Nanobody mutations at the surface of a CoA-binding domain

The surface this nanobody covers belongs to a CoA-binding domain-containing protein from Bacteroidota. It combines a hydrophobic patch, formed by helices and neighbouring strand and loop residues, with a loop that presents a proline, a glycine and a glutamate. All structures and binding effects here come from computation, and none has been measured.

Target sequence: MKKKTLVLGASLKPNRYSNIAINRLVSNNQPTVAIGLREGTVNGVTIEKEQVDFKDIDTVTLYLGAKHQPEYYEYIVSLNPKRVIFNPGTENPEFYKILKANNIEVDLACTLVMLATNQY

Starting nanobody (VHH): QLQLQESGPGLVKPSETLSLTCTVSGGSISSSDYVWGWIRQPPGKGLEWIGHIYSDGRAYYNPSLENRVTISVDTSKNQFSLKLSSVTAADTAVYYCARVDLPRGDGEFQFVRGQGTLVTVSS

Folding the sequences together gives this model.
Amino acid sequence: MKKKTLVLGASLKPNRYSNIAINRLVSNNQPTVAIGLREGTVNGVTIEKEQVDFKDIDTVTLYLGAKHQPEYYEYIVSLNPKRVIFNPGTENPEFYKILKANNIEVDLACTLVMLATNQY
Amino acid sequence: QLQLQESGPGLVKPSETLSLTCTVSGGSISSSDYVWGWIRQPPGKGLEWIGHIYSDGRAYYNPSLENRVTISVDTSKNQFSLKLSSVTAADTAVYYCARVDLPRGDGEFQFVRGQGTLVTVSS
Repeated sequence: MKKKTLVLGASLKPNRYSNIAINRLVSNNQPTVAIGLREGTVNGVTIEKEQVDFKDIDTVTLYLGAKHQPEYYEYIVSLNPKRVIFNPGTENPEFYKILKANNIEVDLACTLVMLATNQY
Repeated sequence: QLQLQESGPGLVKPSETLSLTCTVSGGSISSSDYVWGWIRQPPGKGLEWIGHIYSDGRAYYNPSLENRVTISVDTSKNQFSLKLSSVTAADTAVYYCARVDLPRGDGEFQFVRGQGTLVTVSS
């Protein structure tokens, strides 16, 4: 089943986990879009700098620490994803409350582990 | 070489507390480069992330379980543990402990998991 995914906190650097995540999502045949600080392309996926109104997002996977997340609360809710994945190092109980209030699933997990174990 | 081994009772009665320990060998639990996690797989279902703990004792839990779960670390024994209270048949699963690289680390992704241990909740 395909789950269109926004990688939030994307990096052009090949050794960063968000960069690896984009490559693994594409290899897993998941439609992938990305937002990060620098524009560029990773495995055919353009990293946008702006809060683009992407349509039909199933999953948002966070590669941002909790202190950088508040500016995205309204944006992520507006995308109406089915779930938001909080990778280790991105945990934010304040945001869990916001997501639950808007009927968005909170998934405390590791995206790379889920892809490696066919649990995405 | 890093190894993770789950230990604890394989049978737990309903309403009691499920208690598991993960023993880490071939590496140090005190490293700030990793988190130490518990995952489970109920029969016929996918993996569910239970929670994880940093070496300094900060623990984070899956919201669906957070009022019943405690994860703790004992650096002197190179171990971390899981307690899940008030268990029901729905908590029957294979339980795995794991080491997962932090997202901020440079280098290749690593995920190391134990062999898993079946815990059955039954009268």

Numbering runs sequentially along each chain and follows no antibody scheme. At the start, the binder's CDR2 surrounds target Glu91, CDR1 meets target Pro88, CDR3 lies over target Tyr17 and Val113, and framework residues extend the footprint. Each design is made from and compared with the template, meaning the best design so far.

1. Phe109→Met in CDR3 gives a predicted loss. The binder's phenylalanine sits against target Tyr17, Cys110, Leu112 and Val113, whereas the methionine variant cannot be placed reliably. Methionine is also hydrophobic, so the ring's flat, rigid shape probably matters.

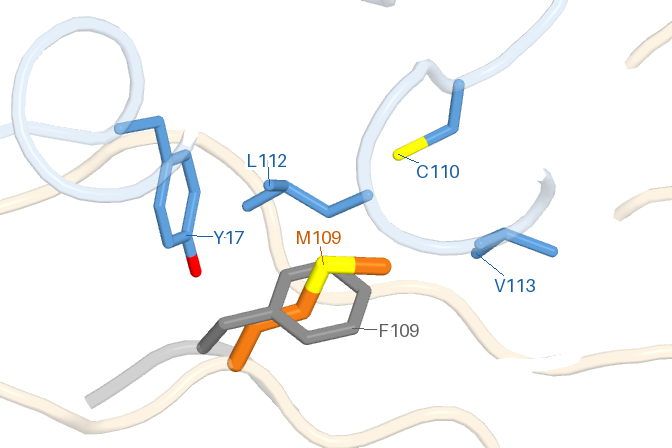
Binder Phe109→Met, with the old side chain in gray, the new one in orange and target Tyr17, Cys110, Leu112 and Val113 in blue. Dashes in these pictures mark polar contacts in a single prediction; the text counts only contacts that most of the models share.

2. Phe109→Val is inferior by the score. No dependable binding mode emerges. A short, branched side chain presumably cannot span the patch that the ring covers between target Tyr17 and Val113.

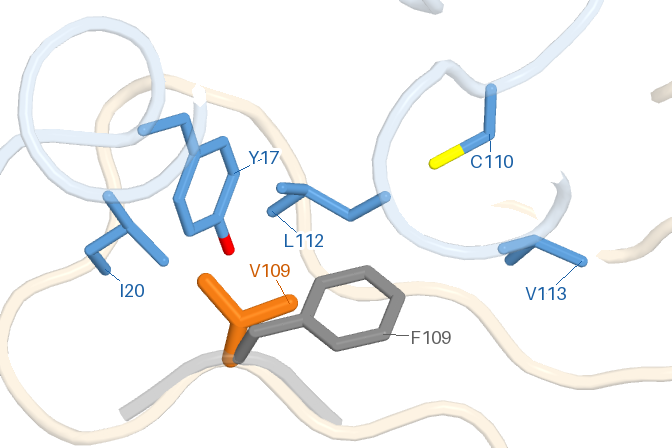
Binder Phe109→Val beside target Tyr17, Ile20, Cys110, Leu112 and Val113.

3. With His52→Ile in CDR2, the modelled interface deteriorates. The histidine hydrogen-bonds to target Glu91 and rests against both it and target Leu108. The variant's placement is uncertain, but an isoleucine side chain cannot make that bond, which may account for the loss.

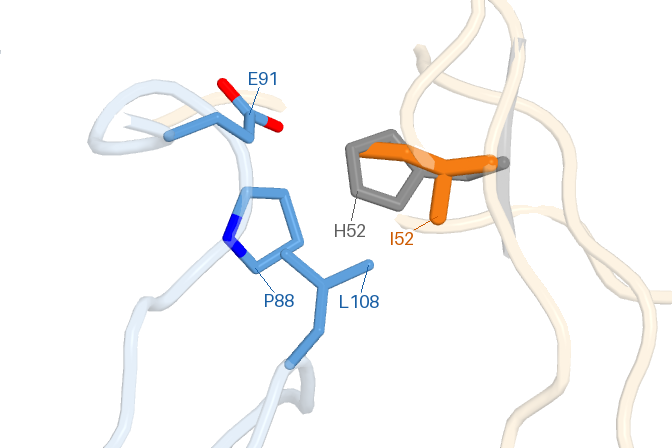
Binder His52→Ile, overlaid on the template's pose, near target Pro88, Glu91 and Leu108.

4. Val35→Phe + His52→Asn + Tyr60→His is predicted to be very damaging. In the template, binder Val35 of CDR1 touches target Pro88, while the two CDR2 residues meet target Glu91. The variant has no trustworthy pose. Crowding at the proline or a poorer fit around the glutamate could be responsible, but the mutations cannot be separated.

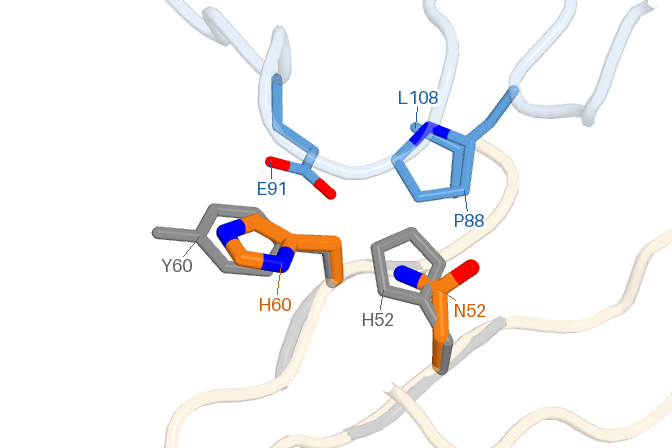
Binder His52→Asn + Tyr60→His, superimposed on the template's pose, with target Pro88, Glu91 and Leu108.

5. Tyr60→Leu brings a large predicted loss. The CDR2 tyrosine lies against target Glu91, and with leucine the complex is no longer modelled convincingly. A flat ring may cover the glutamate's side chain better than a branched aliphatic group does.

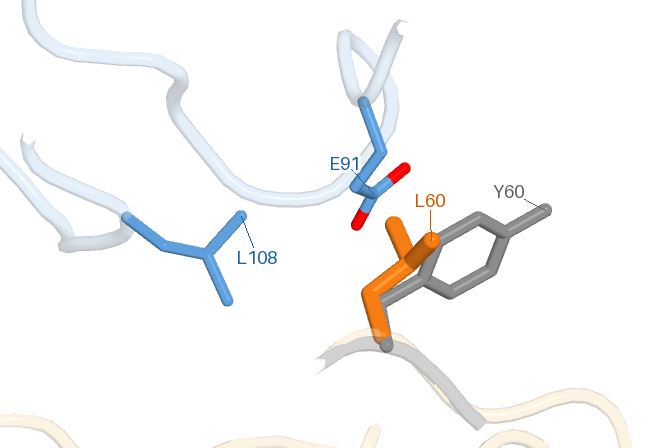
Binder Tyr60→Leu, laid onto the template's pose, next to target Glu91 and Leu108.

6. Phe109→Gln is predicted to be damaging. The new contacts are too uncertain to describe. A polar amide is probably a poor substitute for a ring beside target Leu112 and Val113, whose side chains offer no hydrogen bonds to repay its loss of water.

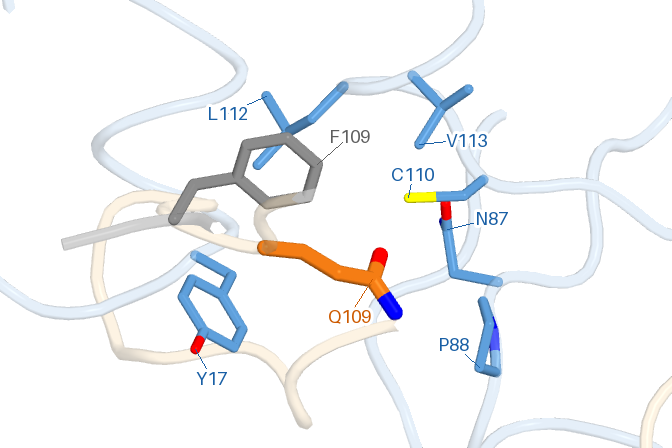
Binder Phe109→Gln, overlaid on the template's pose, among target residues including Tyr17, Cys110, Leu112 and Val113.

7. Tyr54→Trp + Tyr61→Phe + Gly107→Ser is far inferior by the score. Binder Tyr54 in CDR2 hydrogen-bonds to target Glu91 and the backbone of target Gly89, while binder Tyr61 and Gly107 only graze the surface. Losing the Tyr54 hydroxyl is a plausible cause, although the mutations come together and the variant lacks a reliable pose.

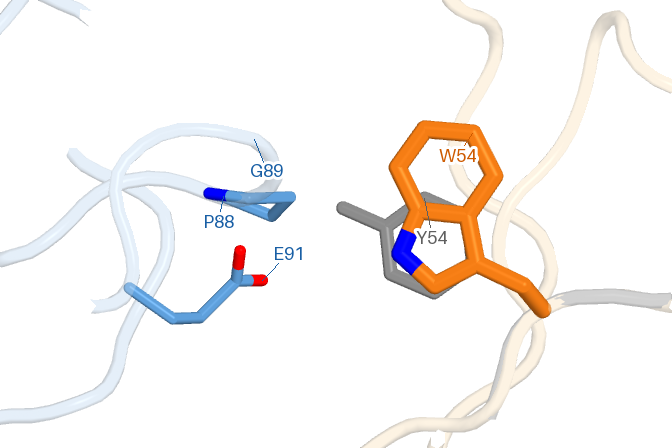
Binder Tyr54→Trp, superimposed on the template's pose, with target Pro88, Gly89 and Glu91.

8. Tyr60→Phe gives a predicted gain and becomes the template. The ring still lies against target Glu91, and new packing appears between binder Trp49 and target Val113, binder Tyr54 and target Glu91, and binder Leu102 and target Pro88. Taken with the leucine result, this suggests that the ring is the useful part, and that removing the hydroxyl lets the interface settle more closely.

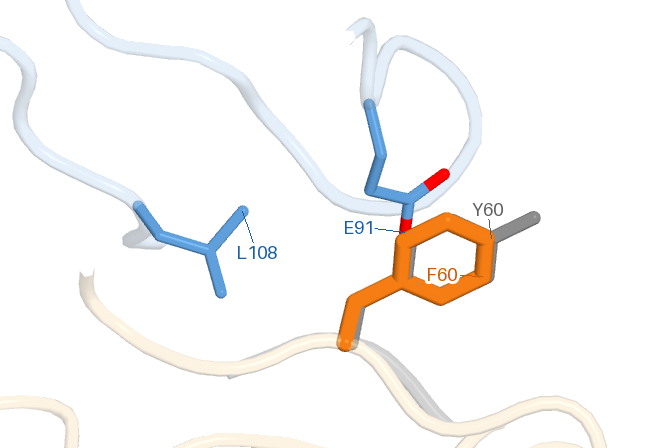
Binder Tyr60→Phe beside target Glu91 and Leu108.

9. With Asp101→Gly + Arg104→Asp + Gly105→Val in CDR3, the modelled interface improves, and all three are carried forward. Binder position 101 gives up most of its contact with target Tyr17, position 105 loses a backbone hydrogen bond to target Asn15, and position 104 has no lasting contact before or after. In exchange, binder Pro103 regains contact with target Pro88, and the backbone of binder Gln110 bonds to target Tyr17. The gain may come from a rearranged loop, with no single mutation clearly responsible.

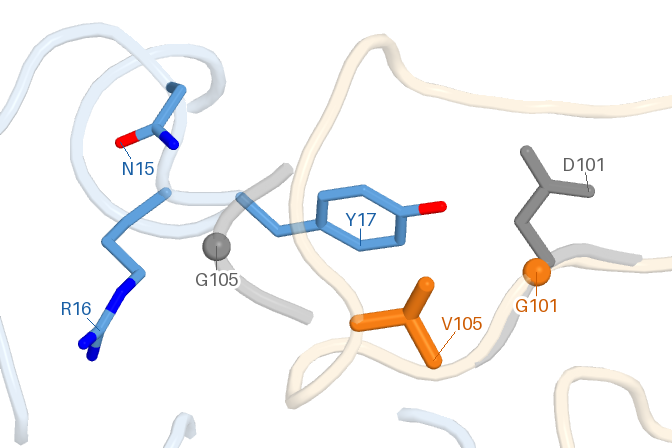
Binder Asp101→Gly + Gly105→Val near target Asn15, Arg16 and Tyr17.

10. Tyr61→Met + Phe109→Ile + Phe111→Ile produces a large predicted loss. Binder position 61 still brushes target Leu108 and position 111 still meets target Val113, but Ile109 keeps none of the ring's steady contacts. In the binder framework, Leu47 also lets go of target Gln119, and Trp49 of target Val113. Position 109 is the likeliest culprit, given its single mutants.

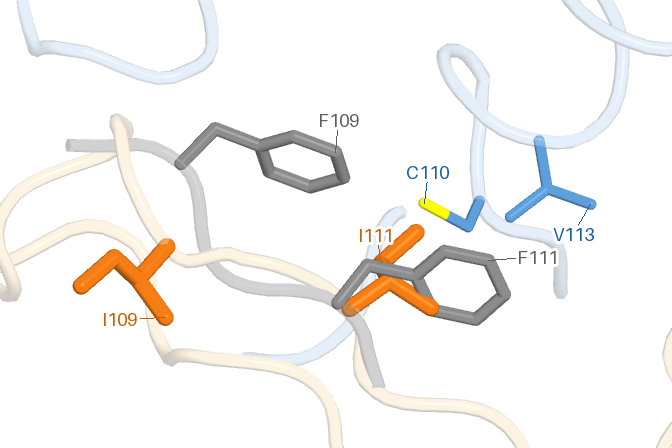
Binder Phe109→Ile + Phe111→Ile, with the old binder laid onto the new pose, near target Cys110 and Val113.

11. Phe109→Tyr is predicted to be strongly damaging. Tyrosine keeps the contact with target Leu112 but loses those with target Tyr17, Cys110 and Val113. The added hydroxyl probably finds too little room or no suitable partner and displaces the ring, so even a conservative substitution can be costly.

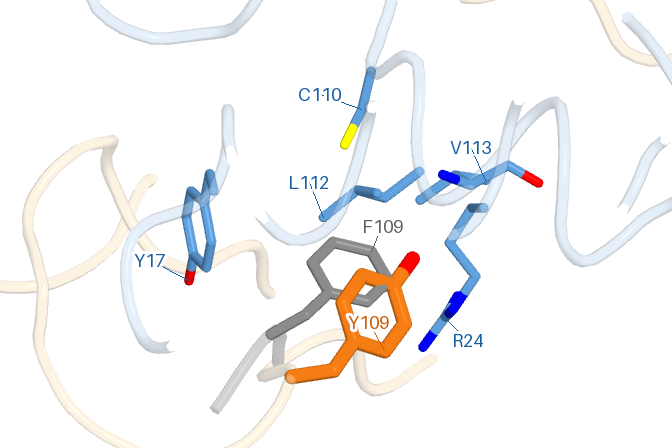
Binder Phe109→Tyr with target Tyr17, Arg24, Cys110, Leu112 and Val113.

12. With Val100→Met + Gly107→Gln + Phe111→Trp in CDR3, the modelled interface deteriorates sharply. Methionine reaches target Tyr17 and Pro88 where valine makes only slight contact, tryptophan stays on target Val113, and glutamine holds nothing steadily. Elsewhere, binder Trp49, Tyr54 and Pro63 lose their packing against target Val113, Glu91 and Tyr96, respectively. The extra bulk may lift the rest of the binder away.

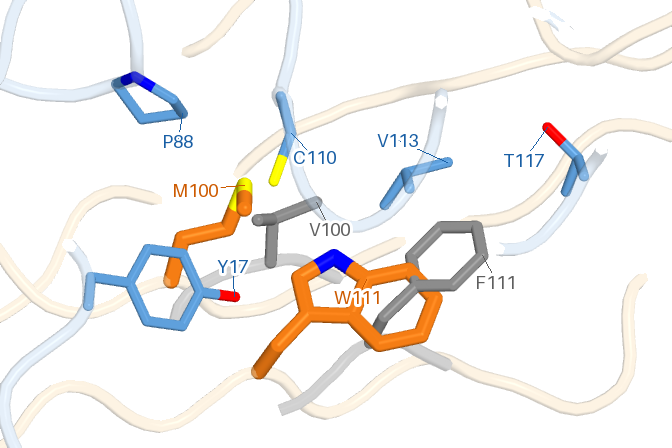
Binder Val100→Met + Phe111→Trp among target Tyr17, Pro88, Cys110, Val113 and Thr117.

13. Val100→Ala + Pro103→Ala + Glu108→Pro is predicted to be tolerated, with essentially no change, so the template stays. Binder Ala103 remains against target Tyr63 and trades packing on target Tyr17 and Pro88 for a backbone hydrogen bond with that proline. The backbone of binder Pro108 bonds to target Tyr17, and position 100 remains marginal. Binder Asn62 gains contact with target Leu108, binder Trp49 exchanges target Val113 for Pro88, and binder Pro63 leaves target Tyr96. These shifts appear to cancel.

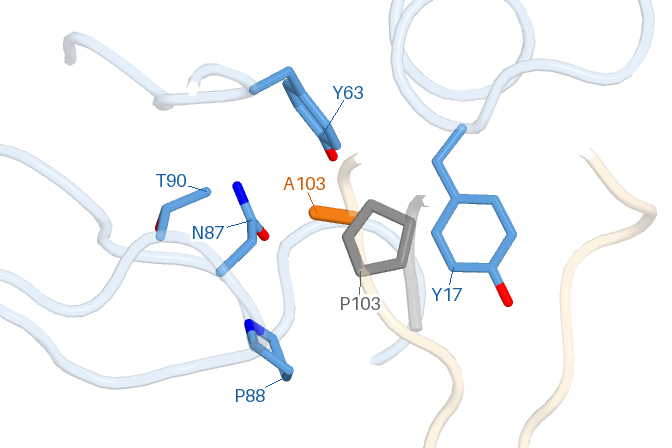
Binder Pro103→Ala beside target Tyr17, Tyr63, Asn87, Pro88 and Thr90.

14. Phe60→Tyr + Leu102→Met + Phe109→Leu is markedly inferior by the score. The original side chains meet target Glu91, Pro88 and the hydrophobic patch, respectively, and the variant cannot be positioned with confidence. It undoes the gain at binder position 60 and removes the ring at 109. Both probably hurt, leaving the methionine's effect unknown.

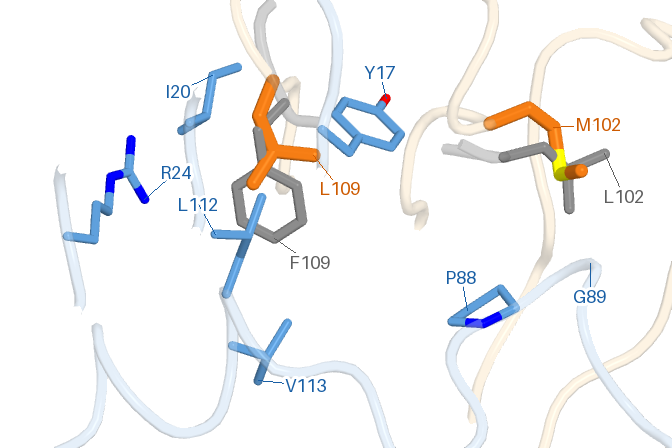
Binder Leu102→Met + Phe109→Leu with target residues including Tyr17, Pro88, Leu112 and Val113.

15. Leu102→Phe + Glu108→Val + Phe109→Met leads to a large predicted loss. No reliable complex is obtained. Methionine at binder position 109 is already unfavorable alone in design 1, and a larger residue against target Pro88 may add strain. Binder Glu108 only skims target Tyr17, so its contacts explain little.

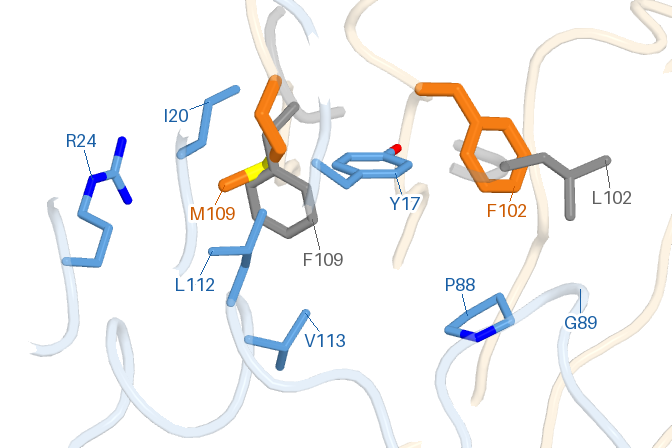
Binder Leu102→Phe + Phe109→Met near target residues including Tyr17, Pro88, Gly89 and Val113.

16. Pro103→Ala + Asp104→Arg + Val105→Gly is predicted to be advantageous and becomes the template. Binder Ala103 again bonds to the backbone of target Pro88, plausibly through the amide hydrogen that proline lacks. Binder positions 104 and 105, previously detached, return to their starting residues and form backbone hydrogen bonds to target Arg16 and Tyr17, respectively. Binder Trp49, Val100 and Asp106 add packing on target Pro88, Cys110 and Arg16. Since Ala103 also appears in the neutral design 13, any benefit from it may depend on its neighbours.

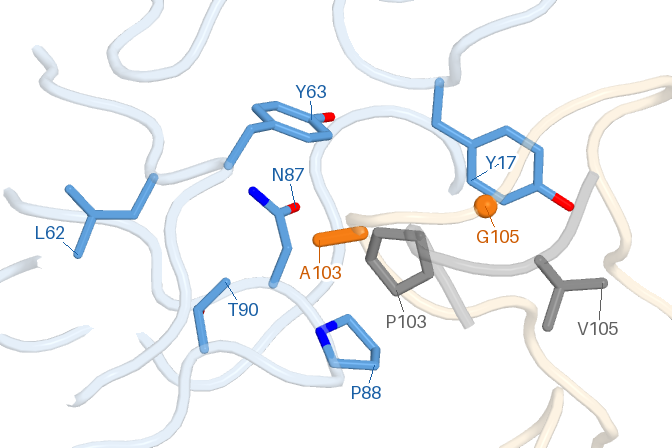
Binder Pro103→Ala + Val105→Gly with target Tyr17, Leu62, Tyr63, Asn87, Pro88 and Thr90.

17. With Gly105→Asp, the modelled interface deteriorates greatly. The glycine's backbone bond to target Tyr17 disappears, as does the bond from binder Arg104 to target Arg16, and the aspartate makes only glancing contact. This close approach probably needs glycine's small size or backbone freedom, consistent with the detached valine in design 9.

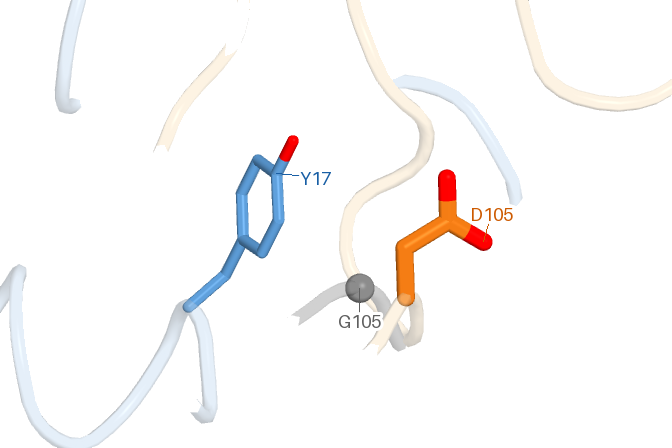
Binder Gly105→Asp next to target Tyr17.

Design 16 is the best overall, far superior to the start by the score and with a confidently modelled interface. Its net mutations are Tyr60→Phe + Asp101→Gly + Pro103→Ala, of which only the first is tested alone.

Final sequence: QLQLQESGPGLVKPSETLSLTCTVSGGSISSSDYVWGWIRQPPGKGLEWIGHIYSDGRAFYNPSLENRVTISVDTSKNQFSLKLSSVTAADTAVYYCARVGLARGDGEFQFVRGQGTLVTVSS

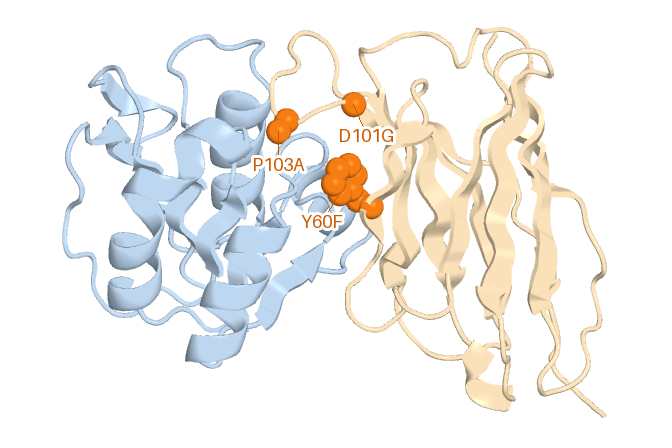
The whole final complex, with the target in pale blue, the binder in pale orange and side chains that differ from the start as orange spheres.

Against this target, the predictions favor phenylalanine at binder position 109, covering target Tyr17, Cys110, Leu112 and Val113. Around target Glu91 they favor hydrogen-bonding rings at binder His52 and Tyr54, with a plain phenyl ring at 60. Binder Val35 and Phe111 and framework Leu47, Trp49 and Pro63 supply further hydrophobic contact, though none is varied alone.

In CDR3, the models prefer small residues, with Gly101, Ala103 and Gly105 together apparently letting the binder's backbone bond to target Asn15, Arg16, Tyr17 and Pro88. They argue against aliphatic or polar replacements at binder position 109, tyrosine included, and against isoleucine at 52, leucine at 60, aspartate at 105 and combined extra bulk at 100, 107 and 111.